# Designing a nanobody against HicA

The target is the bacterial protein HicA.

Target sequence: MPTTLHKLNSKQNKTLEAIFKNPVSASIVWTEVERLLQALGGQIQLGGGSRVSVLLNNTVATFHKPHPRKETDKGAVVAVRKFLKNAGIQP

Starting nanobody, numbered sequentially rather than by an antibody scheme: QLQLVESGGGLVQAGGSLRLSCTASGSTYDMGWFRQGPGKEREFVAVIFDGNGNTYYVDSVKGRFTISRDNAKNTLYLQMNSLKSEDTAVYYCAALAGYDADNNYWGKGTRVTVSS

Modelled complex:
């Protein structure tokens, strides 16, 4: 159970909805994914290179920041969706 | 490529201690311990982050368990003190390597049984 759940703003709610939309979106900006994860109470740690590790509701995963693009590729969106489901988050 | 080998599990009385080890050749990943109790899903126990060395624990083990790593030996440790029967589980070492949590590298596990 999360100990604190932040209220999501309109943009963050749109990001959450976009992550769960089918077909999988290719236009989601990674920094907005990070902001969403933080707003949900996630702890984000920078690793080596482009690695970003996230702890949320006792669920841990590692992602890679896109580079040079700002958009999250479809595989990464699917991974974030699975991570959020495992952490008990749905739109 | 990355291989994780856990050791140190066994039978211990409640209140006792065990230290688990996990050898991970050449790893630069964030590393963690997970456990799966009888009839339960695998759950997070502890993580140590590669970059800054910060650690986090599931609430039920805070103050009793300590995760650490020795980079010279490529070894991850979990010191488990004040063990309780609810700590009985197969403990898995993990390297957090991918976009998808299911794509982490996992060891085969080491069994810990805490008897009352």
């Amino acid at each position: 159970m999360p100990t604190t759940l932040h209220k999501l703003n309109s943009k963050q709610n749109k990001t959450l909805e976009a992550i769960f939309k089918n077909p999988v979106s290719a236009s989601i900006v990674w920094t907005e994914v990070e902001r969403l994860l933080q707003a949900l109470g996630g702890q984000i740690q920078l690793g080596g290179g482009s690695r970003v590790s996230v702890l949320l509701n006792n669920t841990v995963a590692t992602f890679h920041k896109p580079h040079p693009r700002k958009e999250t590729d479809k595989g990464a969106v699917v991974a974030v969706r699975k991570f959020l489901k495992n952490a008990g988050i749905q739109p | 490529q990355l291989q994780l080998v856990e050791s140190g599990g066994g039978l211990v009385q409640a209140g006792g201690s065990l230290r688990l080890s996990c050898t991970a050749s050449g790893s630069t990943y964030d590393m963690g311990w997970f456990r799966q109790g009888p009839g339960k899903e695998r759950e997070f126990v502890a993580v140590i982050f590669d970059g800054n060395g910060n650690t986090y624990y599931v609430d039920s083990v805070k103050g009793r368990f300590t995760i650490s790593r020795d980079n010279a030996k490529n070894t991850l440790y979990l010191q488990m003190n004040s063990l309780k029967s609810e700590d009985t589980a197969v403990y898995y070492c993990a390297a957090l390597a991918g976009y998808d949590a299911d794509n982490n590298y996992w060891g085969k596990g080491t069994r810990v049984t805490v008897s009352s």

Nothing here comes from a binding measurement: every structure and outcome is predicted.

## The binder's third loop, CDR3

Gain, loss or no change from mutating binder Asp100 to Arg? A predicted gain. The starting design has no reliably modelled pose, whereas Arg100 rests against Ala79 in a target helix. A longer, positive side chain may suit this surface better than a short acid. This mutant becomes the running best.

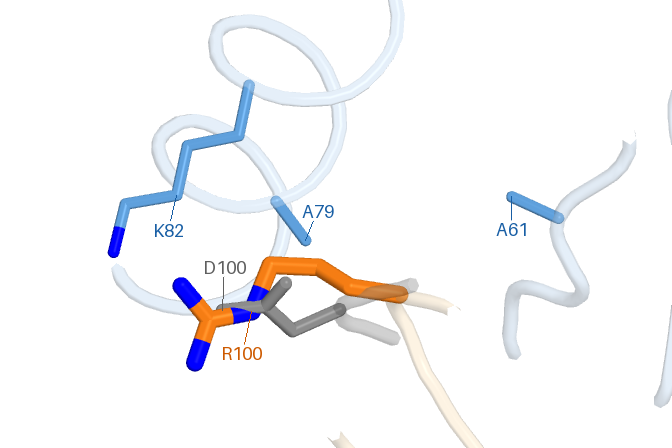
Asp100 to Arg, with the old side chain in gray, the new one in orange, and target Ala61, Ala79 and Lys82 in blue. Throughout, dashed lines are the polar contacts of just the one model drawn; the text goes by what most predictions agree on, which may be fewer bonds.

The Ala97 to Gly mutant and the running best bind about equally: true or false? False; the mutant is predicted to bind worse. Ala97 makes a backbone hydrogen bond to target His64, but with glycine the pose becomes uncertain. Glycine keeps the backbone atoms, so added flexibility is a plausible cause.

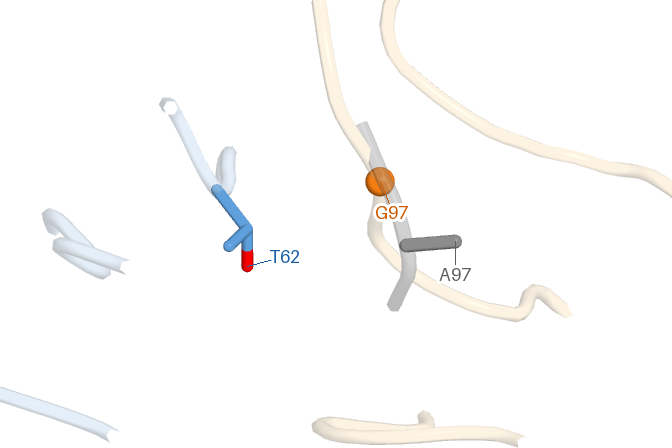
Ala97 to Gly, with target Thr62.

Is the Leu96 to Glu mutant going to bind worse? Yes, far worse in the prediction. Leu96 lies against Val60 on a target strand, and with glutamate no dependable pose emerges. Covering a hydrophobic side chain with a charge is probably costly.

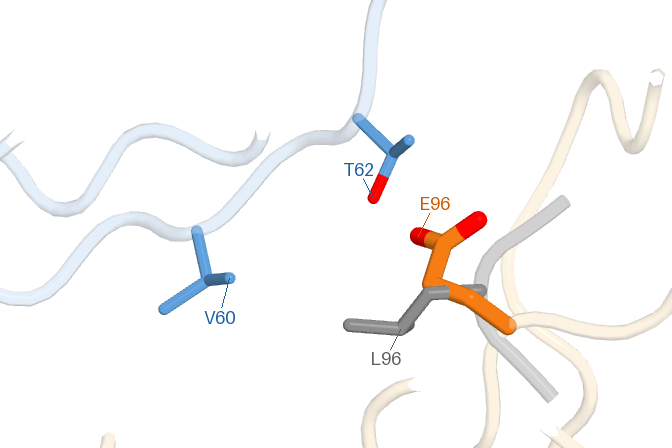
Leu96 to Glu, with target Val60 and Thr62.

Could Leu96 to Thr together with Gly98 to Tyr give the binder a tighter hold? No, the predicted hold is looser. Thr96 still touches target Val60 and adds a hydrogen bond to Thr62. However, Tyr98 finds no consistent partner, where glycine grazed target Thr62, Phe63 and His64. The binder also shifts position, and neither mutation can be blamed alone.

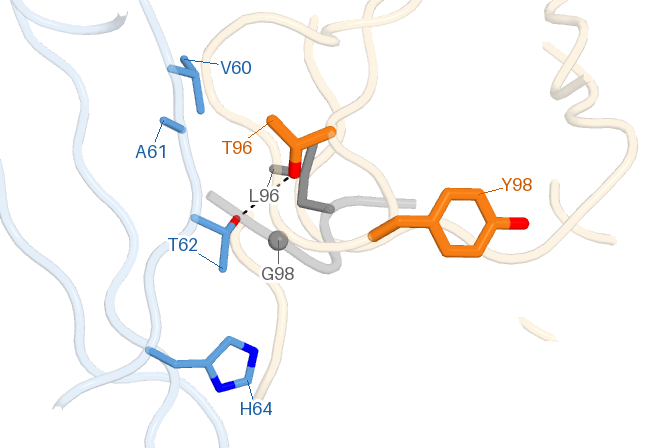
Leu96 to Thr and Gly98 to Tyr, with target Val60, Ala61, Thr62 and His64.

## CDR2 and CDR1 along the target's strands

Does Asn52 to Tyr, in CDR2, bring a gain, a loss or no change? A large predicted loss. Asn52 only brushes target Gln45, yet the mutant cannot be placed reliably. So faint a contact does not explain the result.

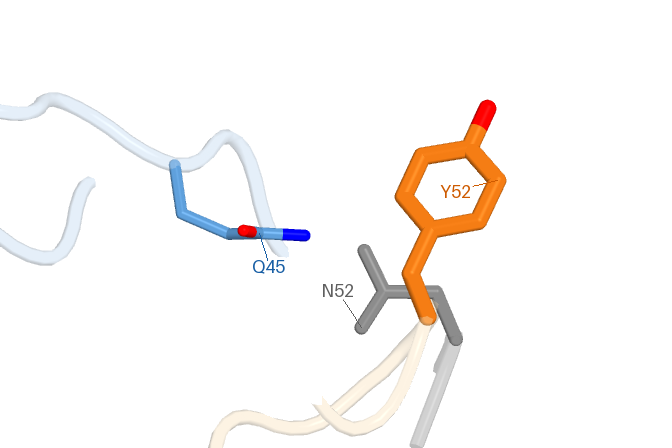
Asn52 to Tyr, with target Gln45.

Phe49 to Leu leaves binding about the same: true or false? False; computed binding is far worse. The Phe49 ring spans target Gln45, Ser53 and Leu55, while leucine yields no convincing pose. Both are hydrophobic, which suggests that the ring's broad, flat shape matters.

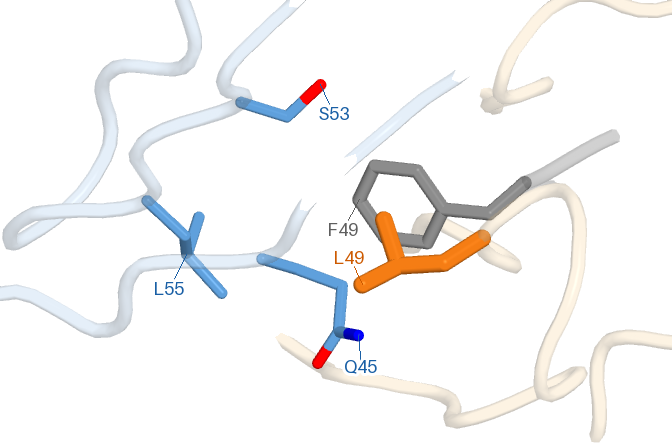
Phe49 to Leu, with target Gln45, Ser53 and Leu55.

Will a mutant combining Phe49 to Ser and Asn54 to Ser bind worse? Yes, it is expected to bind far worse. The pose is again uncertain, with small polar groups replacing both the ring and an asparagine that skimmed target Gln45. Given the leucine result, losing the ring could be enough, though the effect of Ser54 is unknown.

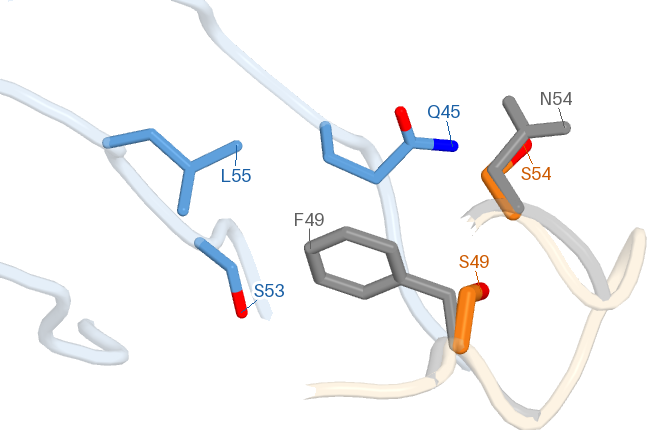
Phe49 to Ser and Asn54 to Ser, with the mutant overlaid on the earlier pose beside target Gln45, Ser53 and Leu55.

Could Tyr29 to Gly, in CDR1, tighten the hold? No, the modelled hold loosens. Tyr29 leans on target Arg51, and without it no clear pose appears. Aromatic rings pair well with arginine, so glycine may sacrifice a useful contact while also making the loop floppier.

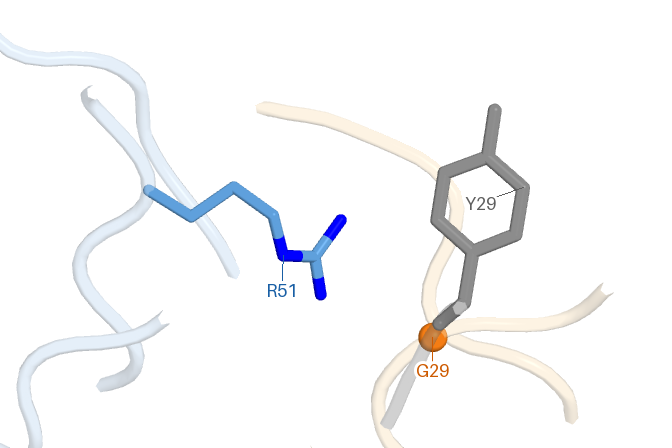
Tyr29 to Gly, with target Arg51.

## Around target His64 and Arg51

Gain, loss or no change from Gly98 to Asp, in CDR3? A large predicted gain. Where glycine hardly reached the target, Asp98 sits against His64 and hydrogen-bonds to it. A short hydrogen-bond acceptor seems well matched to this histidine. Elsewhere, target Arg51 trades a backbone hydrogen bond with binder Thr28 for a salt bridge with binder Asp30. The running best now carries Asp98 and Arg100.

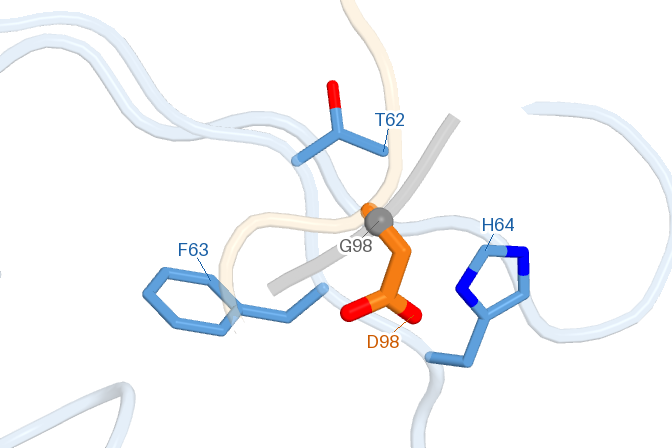
Gly98 to Asp, with target Thr62, Phe63 and His64.

The CDR1 mutant Thr28 to Asp binds about as well as this new running best: true or false? False; it is predicted to bind worse. Thr28 now has no lasting contact, while Asp28 makes a salt bridge and a backbone hydrogen bond to target Arg51. But binder Asp30 and Asp50 both lose their salt bridges to that arginine, so the acids may be competing for one partner.

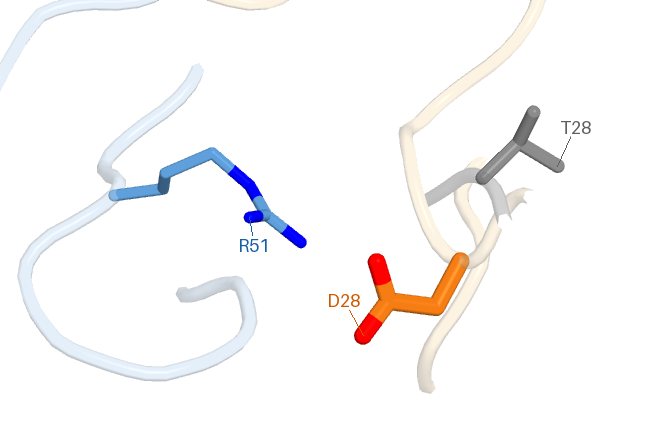
Thr28 to Asp near target Arg51, with the old binder overlaid on the new pose.

## From the target's strands to its helix

Is Tyr56 to His, at the edge of CDR2, plus Asp102 to Lys, in CDR3, going to weaken binding? Yes, the predicted weakening is large. His56 preserves the contact with target Leu55. Lys102, however, gives up aspartate's salt bridge to target Lys82 and finds no steady replacement, and binder Tyr99 loses its backbone hydrogen bond to that same lysine. Charge reversal is a reasonable suspect, but the two mutations are not tested separately.

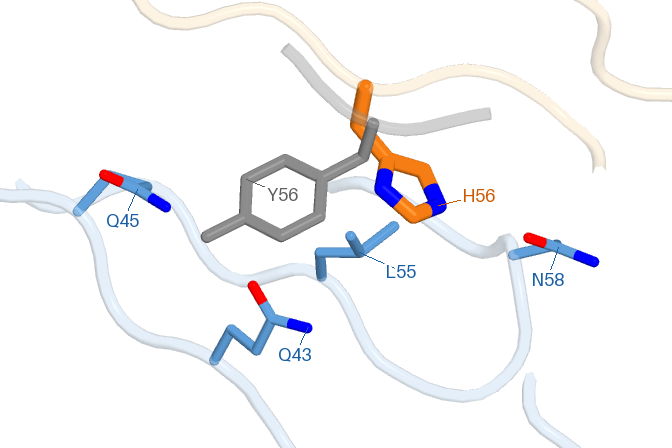
Tyr56 to His, with target Gln43, Gln45, Leu55 and Asn58.

Could Thr28 to Asp combined with Leu96 to Ile give a tighter hold? Yes, the computed hold is tighter. Ile96 keeps leucine's contact with target Val60, reaches Ala61 and makes a backbone hydrogen bond to Thr62. Asp28 again forms a backbone hydrogen bond to target Arg51. Meanwhile, target Lys82 gains a backbone hydrogen bond from binder Ala101 and loses its salt bridge with binder Asp102.

Because Asp28 alone is unfavorable, Ile96 appears to make the difference in this pairing, perhaps because its branched, nonpolar shape fits the strand better. Both mutations join the running best.

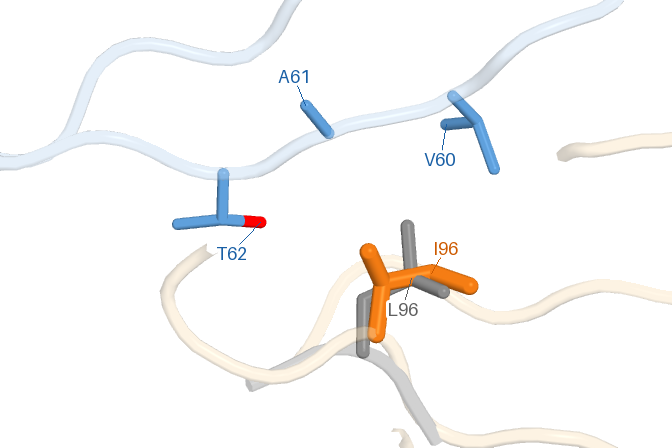
Leu96 to Ile, with target Val60, Ala61 and Thr62.

Is Tyr99 to Trp, in CDR3, a gain, a loss or no change? A large predicted loss. Tyr99 nestles between strand and helix, touching target Ala61, Phe63, Ala79, Lys82 and Phe83 and hydrogen-bonding to Asn86. Trp99 keeps the backbone pairing with target Thr62, but leaves Ala61, Lys82, Phe83 and Asn86 for Gly75 and Ala76. Binder Arg100 also loses its salt bridge to target Asp73. The double ring is probably too bulky for tyrosine's pocket.

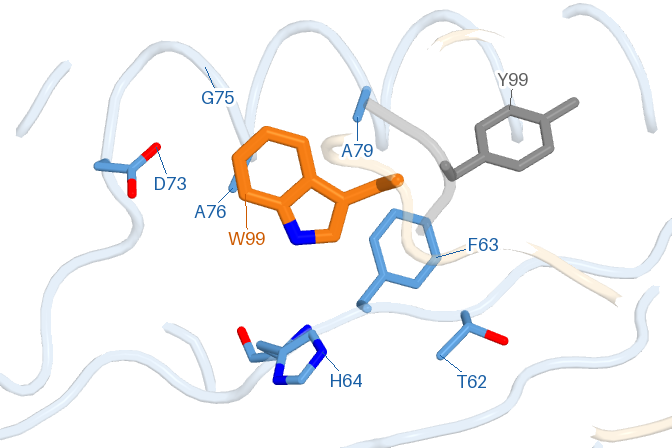
Tyr99 to Trp, with target Thr62, Phe63, Asp73, Gly75, Ala76 and Ala79.

Tyr56 to Leu with Asp98 to His leaves binding about equal: true or false? False; modelled binding is far worse. Leu56 retains tyrosine's contacts with target Gln43 and Leu55 and adds Gln45, while His98 abandons target His64 for Arg51. The binder moves, and its Tyr99 loses contact with target Ala61 and the backbone hydrogen bond to Lys82. This pair alone cannot show which mutation is responsible.

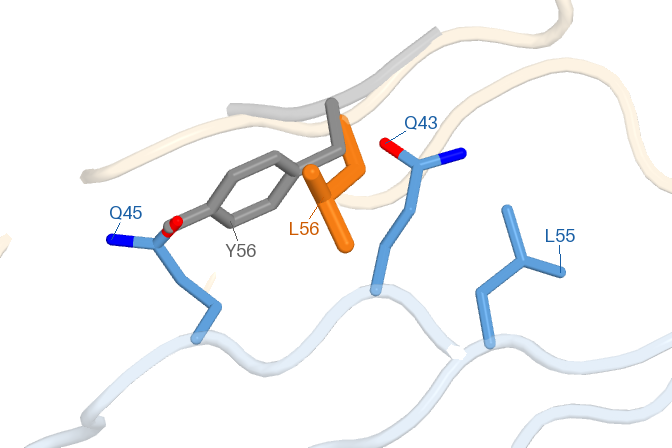
Tyr56 to Leu near target Gln43, Gln45 and Leu55, with the old binder overlaid on the new pose.

Is the Tyr99 to Glu mutant going to bind worse? No, it is predicted to bind about equally. Glu99 touches the same pocket residues and keeps the backbone hydrogen bonds to target Thr62 and Lys82, losing only the bond to Asn86. Fitting the pocket apparently matters more than having a ring. The running best keeps Tyr99.

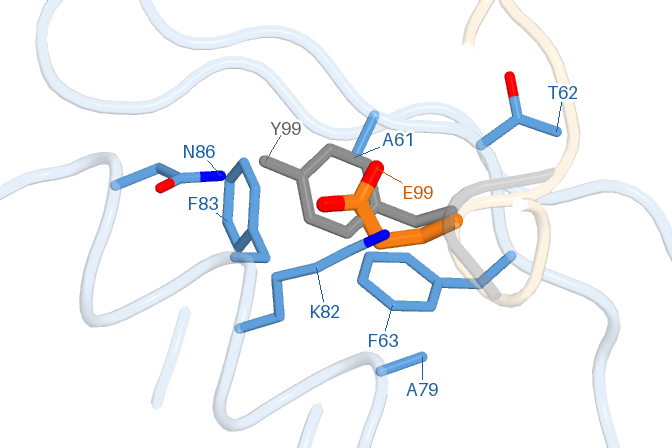
Tyr99 to Glu, with target Ala61, Thr62, Phe63, Ala79, Lys82, Phe83 and Asn86.

## CDR3 beside target His64

Could Asp98 to His on its own tighten the hold? No, the expected hold is much looser. His98 touches target Arg51, Thr62 and His64, but lacks aspartate's hydrogen bond to His64. The pose changes, drawing binder Tyr99 away from target Ala61 and Lys82. This mutation could therefore account for the earlier loss without any help from Leu56.

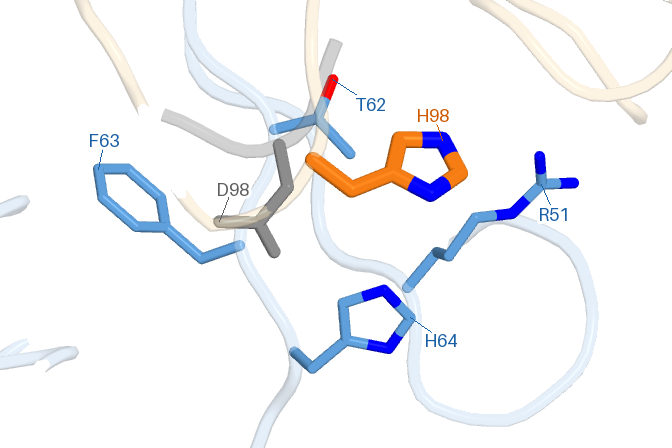
Asp98 to His, with target Arg51, Thr62, Phe63 and His64.

Gain, loss or no change from Asp98 to Lys? A large predicted loss. Instead of bonding to target His64, Lys98 presses against target Arg51, bringing two positive charges together. Binder Tyr99 also loses contact with target Ala61, Phe63 and Ala79. Repulsion and extra length probably combine to dislodge the loop.

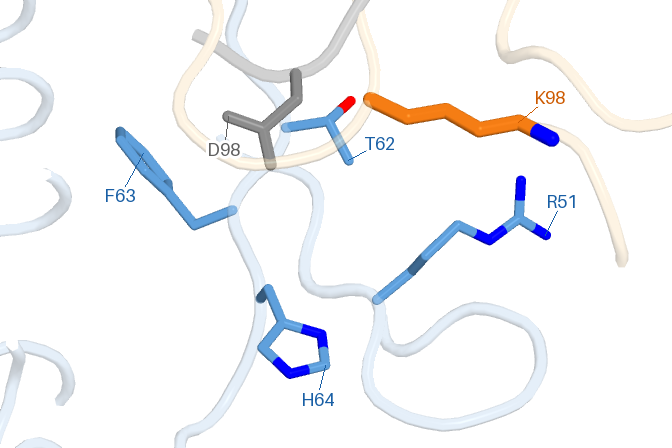
Asp98 to Lys, with target Arg51, Thr62, Phe63 and His64.

## The interface as a whole

The best design overall carries Thr28 to Asp, Leu96 to Ile, Gly98 to Asp and Asp100 to Arg. It is predicted to bind far better than the starting nanobody, and its interface is modelled with confidence.

Final sequence: QLQLVESGGGLVQAGGSLRLSCTASGSDYDMGWFRQGPGKEREFVAVIFDGNGNTYYVDSVKGRFTISRDNAKNTLYLQMNSLKSEDTAVYYCAAIADYRADNNYWGKGTRVTVSS

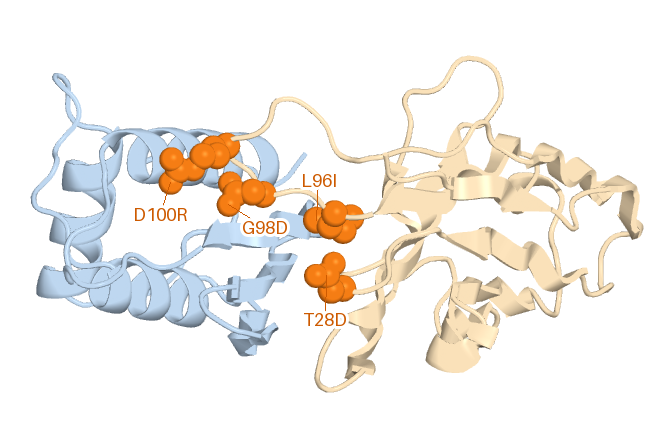
The whole final complex, with the target in pale blue, the binder in pale orange and the side chains that differ from the start as orange spheres.

What does HicA want from a binder? The predictions favor a CDR3 that follows the target strand from Val60 to His64 and reaches the neighboring helix. Binder position 96 does best with a hydrophobic side chain, notably isoleucine, position 97 with alanine rather than glycine, and position 98 with a short acid facing target His64. Position 99 accepts tyrosine or glutamate in its pocket, while arginine at 100 pairs with target Asp73. Outside CDR3, the predictions favor keeping the binder's aromatic Phe49 and Tyr29 and its small, polar Asn52.

They disfavor glutamate at 96, histidine or lysine at 98, and the bulk of tryptophan at 99. They also caution against adding an acid near target Arg51 as a lone change, since one new salt bridge can displace two existing ones.